Interviewer: Which surface does this minibinder cover on its target, the 3-deoxy-D-manno-octulosonate 8-phosphate phosphatase KdsC from the FCB group?

Designer: An exposed strand edge, the loops around it and a neighboring helix. The binder's second strand pairs with that edge through backbone hydrogen bonds. All structures and binding effects discussed here are inferred by computation, not observed.

Interviewer: The target sequence is: MVKFNENKFKKNAKNIKLIATDIDGVWTDAKMYYTAEGETIKAFSTYDGMAMHILEKHKIPVAIMTGESTEMVKRRAEKLKIKHLFLGEKEKLKRLKSLCQKLNISLEAVAYIGDDINDLDVLKSVGLTAMPKSSIILDQFDPDLITSRNGGDGAFREFVDTILKYR

The binder starts as: GVFYFKGPGIEVYVLMKTADNREVKYRENDEIFQFVVYRKRDDGSKKVLLVLSKKKGGKPSDLKVSIANASEDDEAELEAFLSSN

This is the structural model for those sequences.
């Protein structure tokens, strides 16, 4: 059964001023696709792309924090007009605190979706949390939402839709 | 460079090492869609580099990637497709 803490969303969704997200395992299925010639491939759900258009309409910025550094993620973020892009990031909570200072918001105004161990310190620190049901660390953290969609198949969109439903 | 493809339910980015003239031809039927990535040779013939195939419907994980041709029959069929309108 998918987890949903409705009371937490009723309390906090209206105060969300930033949505921060991982990429691999959230916007993607976390699989590595490449050819024998070393060409590499990332596939993204159109549902997550549409979530960005919806958030632009609501003027809620998105920050990407990912340990990977690939040109494909840069191009995806550029197409979606994401201004807060942090590739090769090894200290996500420190990065997020710095961004929040710059934006003059508290961590309680941040919603975060992540799927793996390097997301735990952020998940424990922000105002609303989600993990895709495909996350391998569901036994290590109890988020406010476990999405019914897997990473790469609309998990980010589901989190966004749920936040907006309770604003 | 990075090539971008959009199909039903999915957007795909491919990082390619060479800067060759890379072109893409798309086809679909009721169940699947394909992107055939190729380059033109100097003699006007087309060399298939990559085939991306996917069942229609929501999962990026249904994407299949093949480097051109497991057989001569597949290569001939792809060349016929690339030559068609």

What happens with Lys17→Phe, Leu50→Glu, Leu63→Gln and Ile67→Pro in the binder?

Designer: A large predicted loss, with no reliable pose. Originally, Lys17 rests against target Gly38, and Leu50 and Ile67 against target Thr35. Putting a charge and a proline into those two strand positions may disrupt both packing and fold, but no single replacement can be blamed.

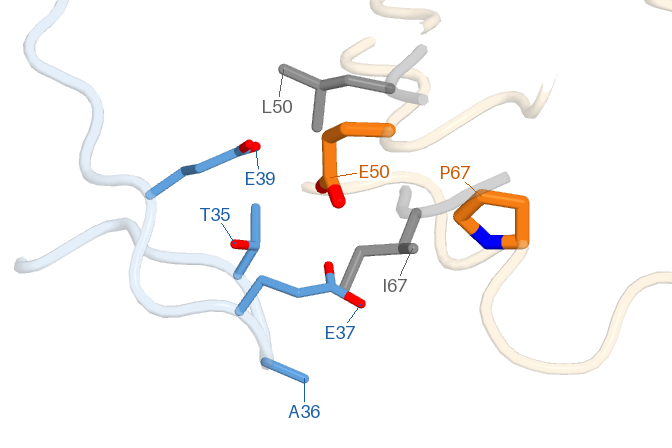
Leu50→Glu and Ile67→Pro, overlaid on the earlier pose near target Thr35, with old side chains gray, new ones orange and target residues blue. Only one of the repeated predictions is pictured each time, with dashes for its possible hydrogen bonds; only those that persist from model to model count as bonds in the text.

Interviewer: What about Val2→Thr with Ser61→Asp?

Designer: Predicted affinity is lower. Val2, in the first strand, packs against target Glu71 and Arg75, while threonine keeps only Arg75. Loop residue Ser61 lies against target Asp29, which aspartate merely grazes, perhaps because the two acids repel.

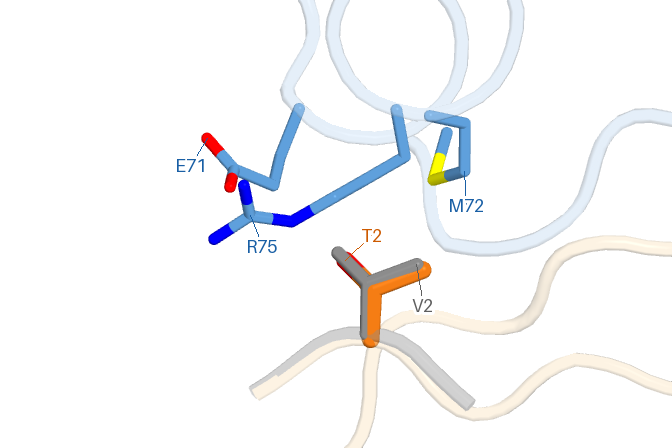
Val2→Thr beside target Glu71, Met72 and Arg75.

Interviewer: And Tyr13→Ile, Leu15→Asn and Leu63→Met?

Designer: This mutant ranks worse. Positions 13 and 15 keep their strand pairing, but Ile13 lacks tyrosine's contact with target Arg75, and Asn15 moves from target Met72 to Glu71. Met63 gains packing on target Ala43, apparently too little to offset reduced coverage of the helix.

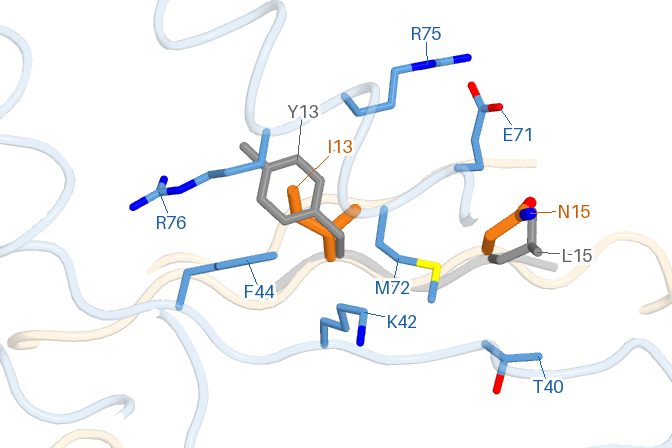
Tyr13→Ile and Leu15→Asn with target Phe44, Glu71, Met72, Arg75 and Arg76.

Interviewer: How do Gly9→Asn, Tyr26→Phe and Leu50→Val fare?

Designer: They bring a predicted gain and become part of the current lead. Gly9, in a loop, pairs with the backbone of target Thr46. Asparagine keeps that bond, adds another to Thr46, and both packs against and hydrogen-bonds to target Tyr47. Position 26 makes no lasting contact, and Val50 gives up target Thr35 for a light touch on Ile41. Asn9 is the likeliest contributor, though it is not isolated.

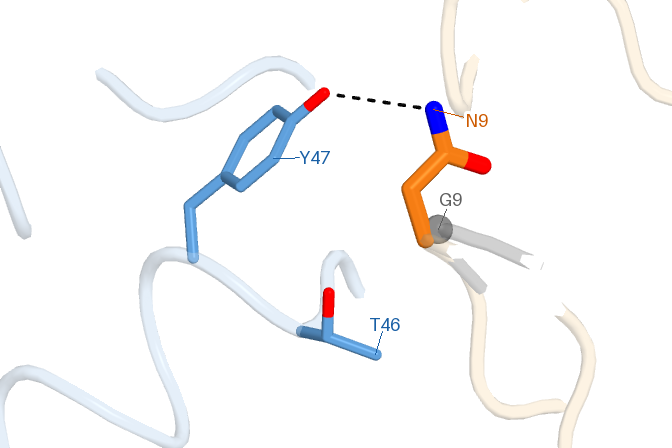
Gly9→Asn beside target Thr46 and Tyr47.

Interviewer: Take Tyr4→Gln, Ile10→Tyr, Leu15→Ile and Met16→Tyr.

Designer: The predicted effect is strongly negative, and the binder cannot be placed with confidence. In the current lead, Tyr4, Ile10 and Leu15 pack against target Lys79, Ala43 and Met72, respectively. Reshaping three contacts at once may be too much, but there is no dependable structure to confirm it.

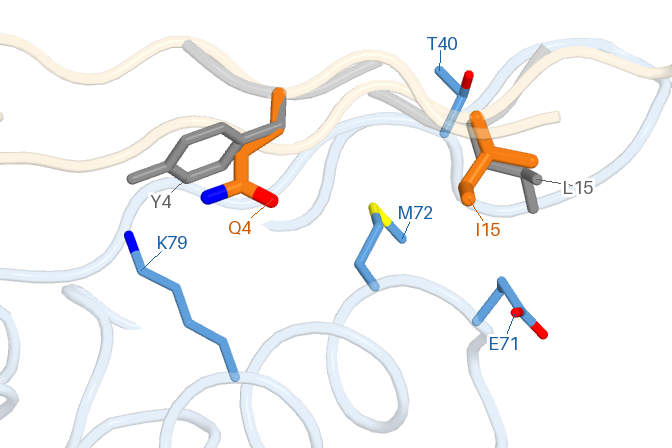
Leu15→Ile and Tyr4→Gln with target Thr40, Glu71, Met72 and Lys79.

Interviewer: What comes of Lys6→Leu, Tyr13→Leu, Lys17→Pro and Val65→Gln?

Designer: Predicted affinity is much lower. Leu13, like isoleucine, misses target Arg75. Pro17 loses lysine's contact with target Glu37, and proline generally suits strands poorly. Binder Asn9 also loses its hydrogen bond to target Tyr47. Position 6 changes little, and a new bond from Gln65 to the backbone of target Tyr34 does not rescue the mutant.

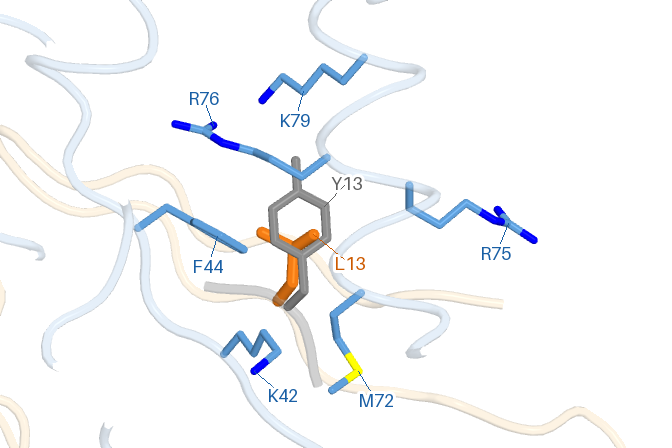
Tyr13→Leu among target Lys42, Phe44, Met72, Arg75 and Arg76.

Interviewer: Suppose we combine Val2→Glu, Ile10→Met, Val12→Ile and Tyr13→Glu.

Designer: That is predicted to impair binding. The pose shifts, and Glu13 pairs with target Phe44 instead of Lys42, forming salt bridges to Arg76 and Lys79. Glu2 bridges to target Arg75 but sits near the like-charged Glu71. Positions 10 and 12 leave target Ala43, and binder Asn9 loses target Tyr47. The new salt bridges seem not to repay the altered strand register.

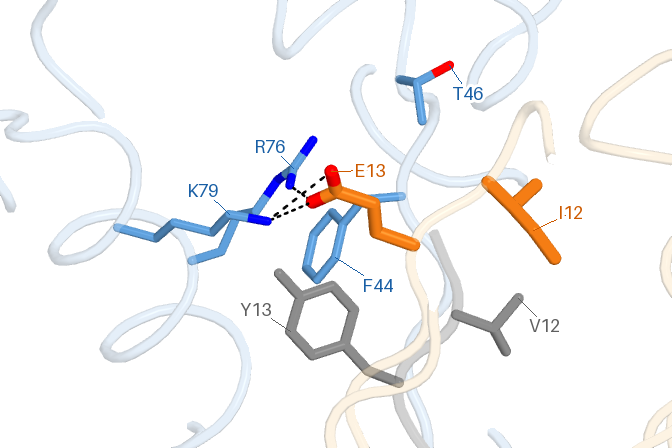
Tyr13→Glu and Val12→Ile near target Phe44, Thr46, Arg76 and Lys79, with the old binder overlaid on the new pose.

Interviewer: What do Leu15→Asp, Thr18→Ser, Asp20→Lys and Ala70→Leu do?

Designer: The mutant ranks better and takes over as the current lead. Asp15 retains leucine's packing on target Met72 and its pairing with Thr40, while adding another hydrogen bond with Thr40. Nearby, binder Lys17 gains a bond to the backbone of target Glu39. The other replacements lie in loops without stable target contact, so the extra bonding along the strand is a plausible explanation.

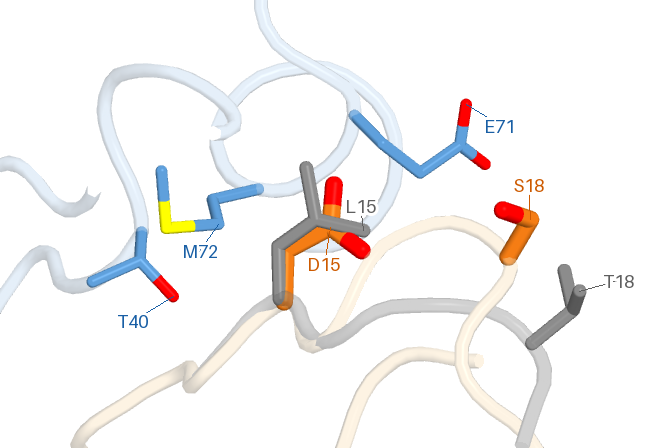
Leu15→Asp and Thr18→Ser with target Thr40, Glu71 and Met72.

Interviewer: How about Tyr13→Ala, Pro60→His and Val65→Trp?

Designer: The predicted loss is large, and no trustworthy complex emerges. Alanine removes a ring that contacts target Phe44, Met72, Arg75 and Arg76. Pro60 normally fits against target Ser45, Tyr47 and Asp153, and Val65 against Tyr33, where bulkier rings might not fit. Any of these could contribute.

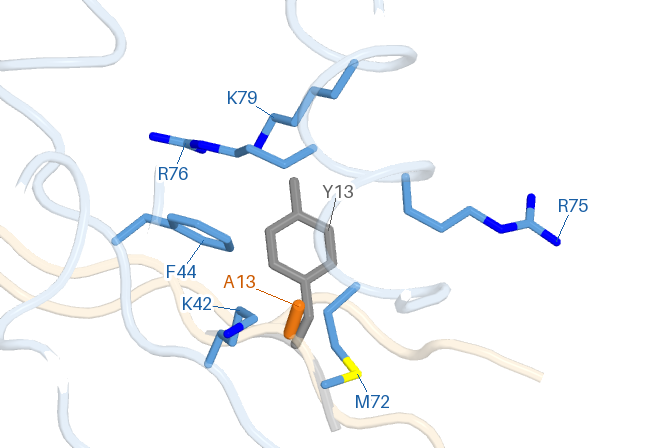
Tyr13→Ala facing target Phe44, Met72, Arg75 and Arg76.

Interviewer: And Asn9→Leu with Val50→Gln?

Designer: This pair ranks far worse. Leu9 keeps the backbone pairing with target Thr46 and still packs on Tyr47, but asparagine's additional hydrogen bonds to both disappear. Gln50 makes more contact than valine, bonding to target Thr40 and packing on Ile41, while binder Asp15 loses its extra bond to Thr40. Position 9 probably benefits from polarity, though Gln50 may share the cost.

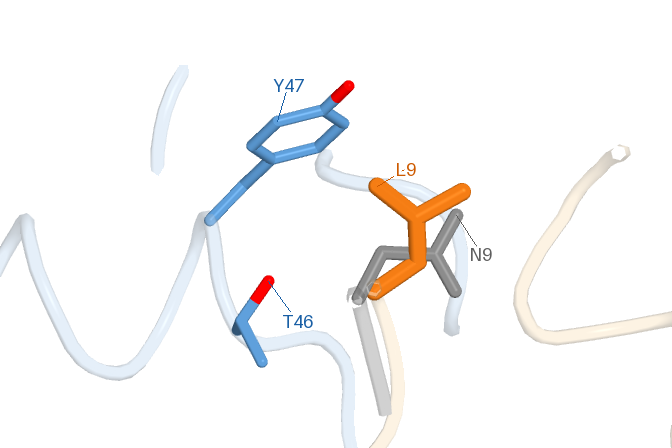
Asn9→Leu beside target Thr46 and Tyr47.

Interviewer: What is the result of Pro8→Glu and Arg22→Leu?

Designer: They are predicted to improve binding, so the current lead now includes both. Their own contacts do not explain it: loop position 8 only brushes target Thr46 before and after, and strand position 22 has no persistent partner. Binder Ser18 gains hydrogen bonds with target Glu37, so the benefit may be indirect.

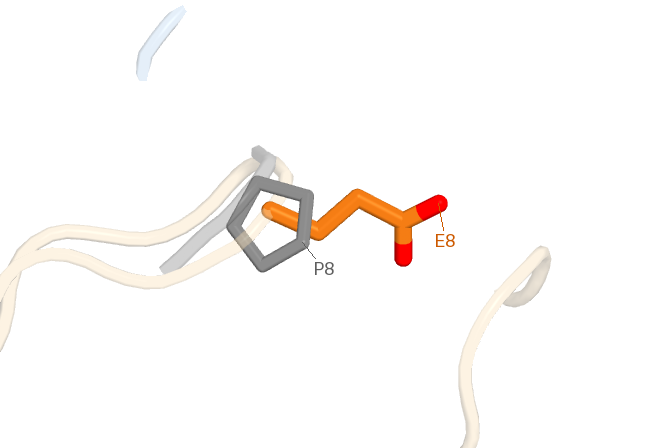
Pro8→Glu, with no target residue near enough to draw.

Interviewer: What follows from Met16→Leu and Lys25→Glu?

Designer: Predicted affinity is essentially unchanged, and the current lead stays. Either side chain at position 16 just skims target Glu37 and Thr40, and position 25, in the third strand, stays out of the interface.

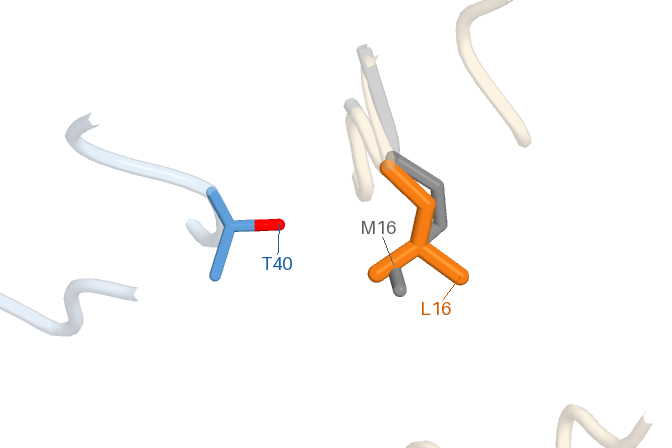
Met16→Leu near target Thr40.

Interviewer: Consider Glu11→Ala, Lys17→Thr and Leu63→Phe.

Designer: The predicted effect is negative. Ala11 still pairs with the backbone of target Phe44, but loses glutamate's packing and its salt bridges to Arg76 and Lys79. Thr17 gives up lysine's contacts with target Glu37, Gly38 and Glu39. Phe63 packs more fully than leucine, against target Tyr33 and Ala43, but apparently cannot make up the difference.

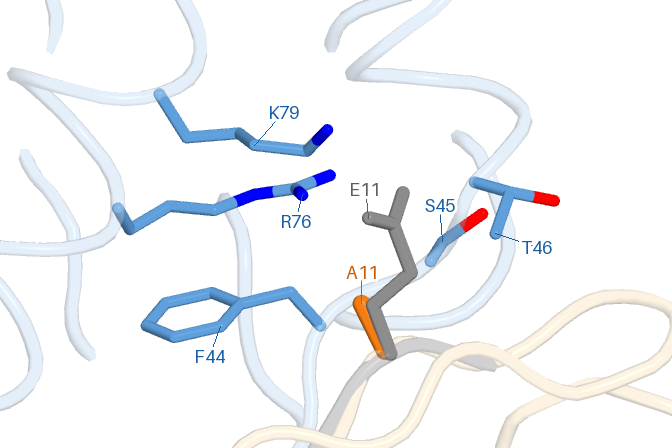
Glu11→Ala with target Phe44, Thr46, Arg76 and Lys79.

Interviewer: Where do Val12→Ile, Tyr13→Gln and Ser18→Tyr leave us?

Designer: With a large predicted loss. Gln13 keeps the pairing with target Lys42 and bonds to the backbone of Met72, but no longer packs against Phe44, Arg75 or Arg76. Ile12 loosens valine's contact with target Ala43, and Tyr18 trades serine's hydrogen bonds with target Glu37 for packing alone. The loss may be spread along the whole strand.

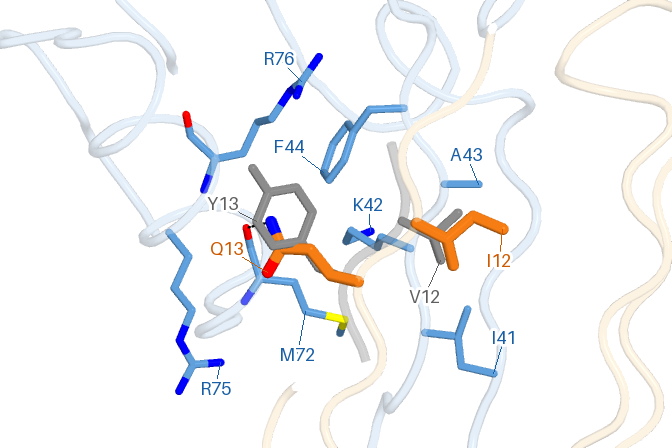
Val12→Ile and Tyr13→Gln with target Ala43, Phe44, Met72, Arg75 and Arg76.

Interviewer: What about Lys25→Glu with Arg41→Lys?

Designer: The predicted effect is neutral, and neither is kept. These binder strand positions make no sustained target contact with old or new side chains. Binder Ile67 picks up target Tyr33, without evident benefit.

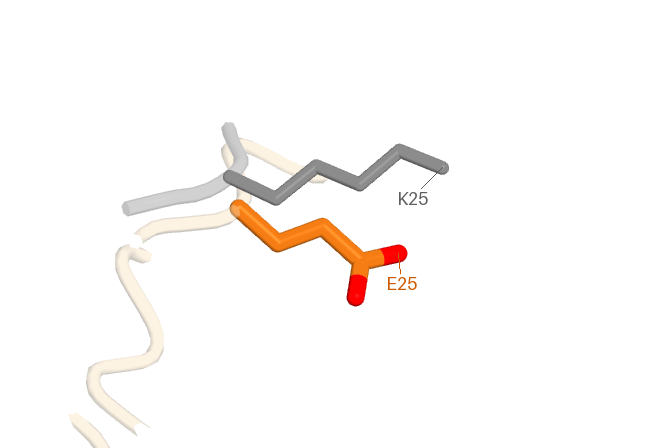
Lys25→Glu, with no target residue within drawing range.

Interviewer: And Met16→Leu with Lys40→Arg?

Designer: The mutant ranks about level with the current lead, which stands. Leu16 again touches the target only lightly, and binder position 40, in the fourth strand, keeps its positive charge and remains outside the interface.

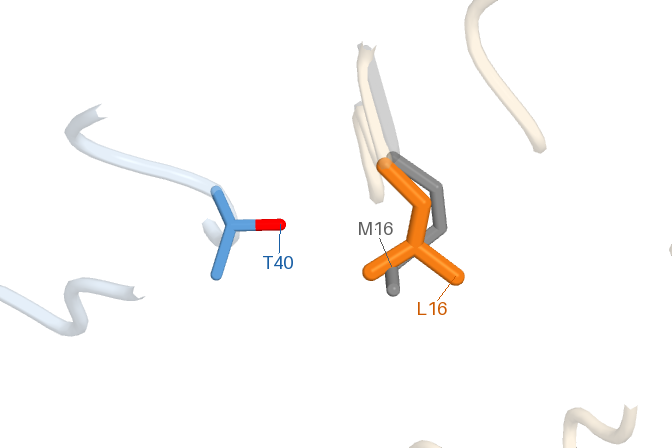
Met16→Leu alongside target Thr40.

Interviewer: How do Glu8→Phe, Glu11→Arg and Pro60→Glu turn out?

Designer: They are predicted to impair binding severely, leaving the pose uncertain. Position 8 has little contact to lose. But Arg11 would put a positive charge where glutamate bridges to target Arg76 and Lys79, and Glu60 a negative one where proline packs on target Asp153. Repulsion at either site is plausible.

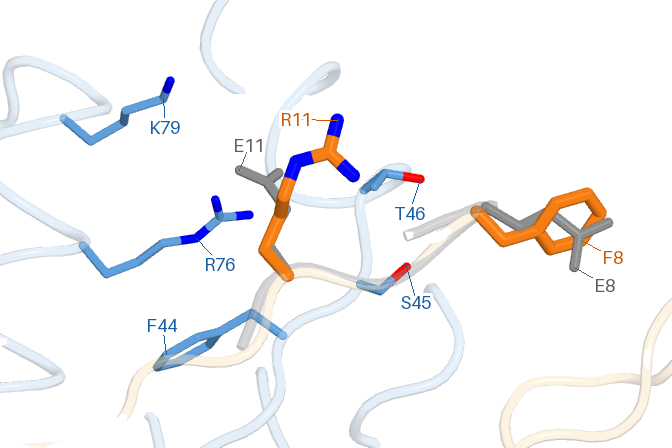
Glu11→Arg and Glu8→Phe near target Thr46, Arg76 and Lys79.

Interviewer: Which design is best overall?

Designer: The one carrying Pro8→Glu, Gly9→Asn, Leu15→Asp, Thr18→Ser, Asp20→Lys, Arg22→Leu, Tyr26→Phe, Leu50→Val and Ala70→Leu. It ranks far better than the start, with a confidently predicted interface.

Its sequence is: GVFYFKGENIEVYVDMKSAKNLEVKFRENDEIFQFVVYRKRDDGSKKVLVVLSKKKGGKPSDLKVSIANLSEDDEAELEAFLSSN

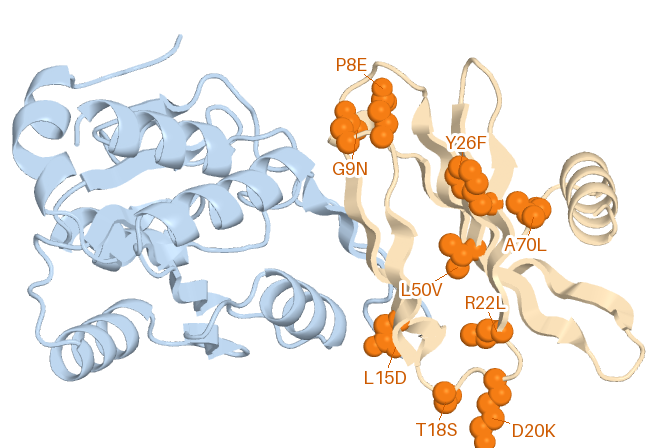
The final complex, with the target pale blue, the binder pale orange and side chains differing from the start as orange spheres.

Interviewer: So what does this target want from a binder?

Designer: The predictions favor a strand held in register, with binder positions 9, 11, 13 and 15 paired to target Thr46, Phe44, Lys42 and Thr40. Since replacements come in groups, the side-chain preferences are inferences. They point to a hydrogen-bonding amide at 9 for target Tyr47, an acid at 11 for target Arg76 and Lys79, and tyrosine at 13 to span target Phe44 and the helix. Aspartate at 15 suits target Thr40, while lysine at 17 and serine at 18 engage the target's Glu37 loop.

Around that strand, the models favor nonpolar packing: binder Val2 and Tyr4 on the helix, Val12 on target Ala43, Val14, Val50, Leu52 and Ile67 on target Ile41, Val65 on target Tyr33, and Pro60 by target Tyr47 and Asp153. Binder positions 16, 25, 40 and 41 appear tolerant of the replacements tried. The predictions argue against shrinking Tyr13, putting proline in the strands, facing target charges with like charges, or gaining salt bridges at the expense of strand register.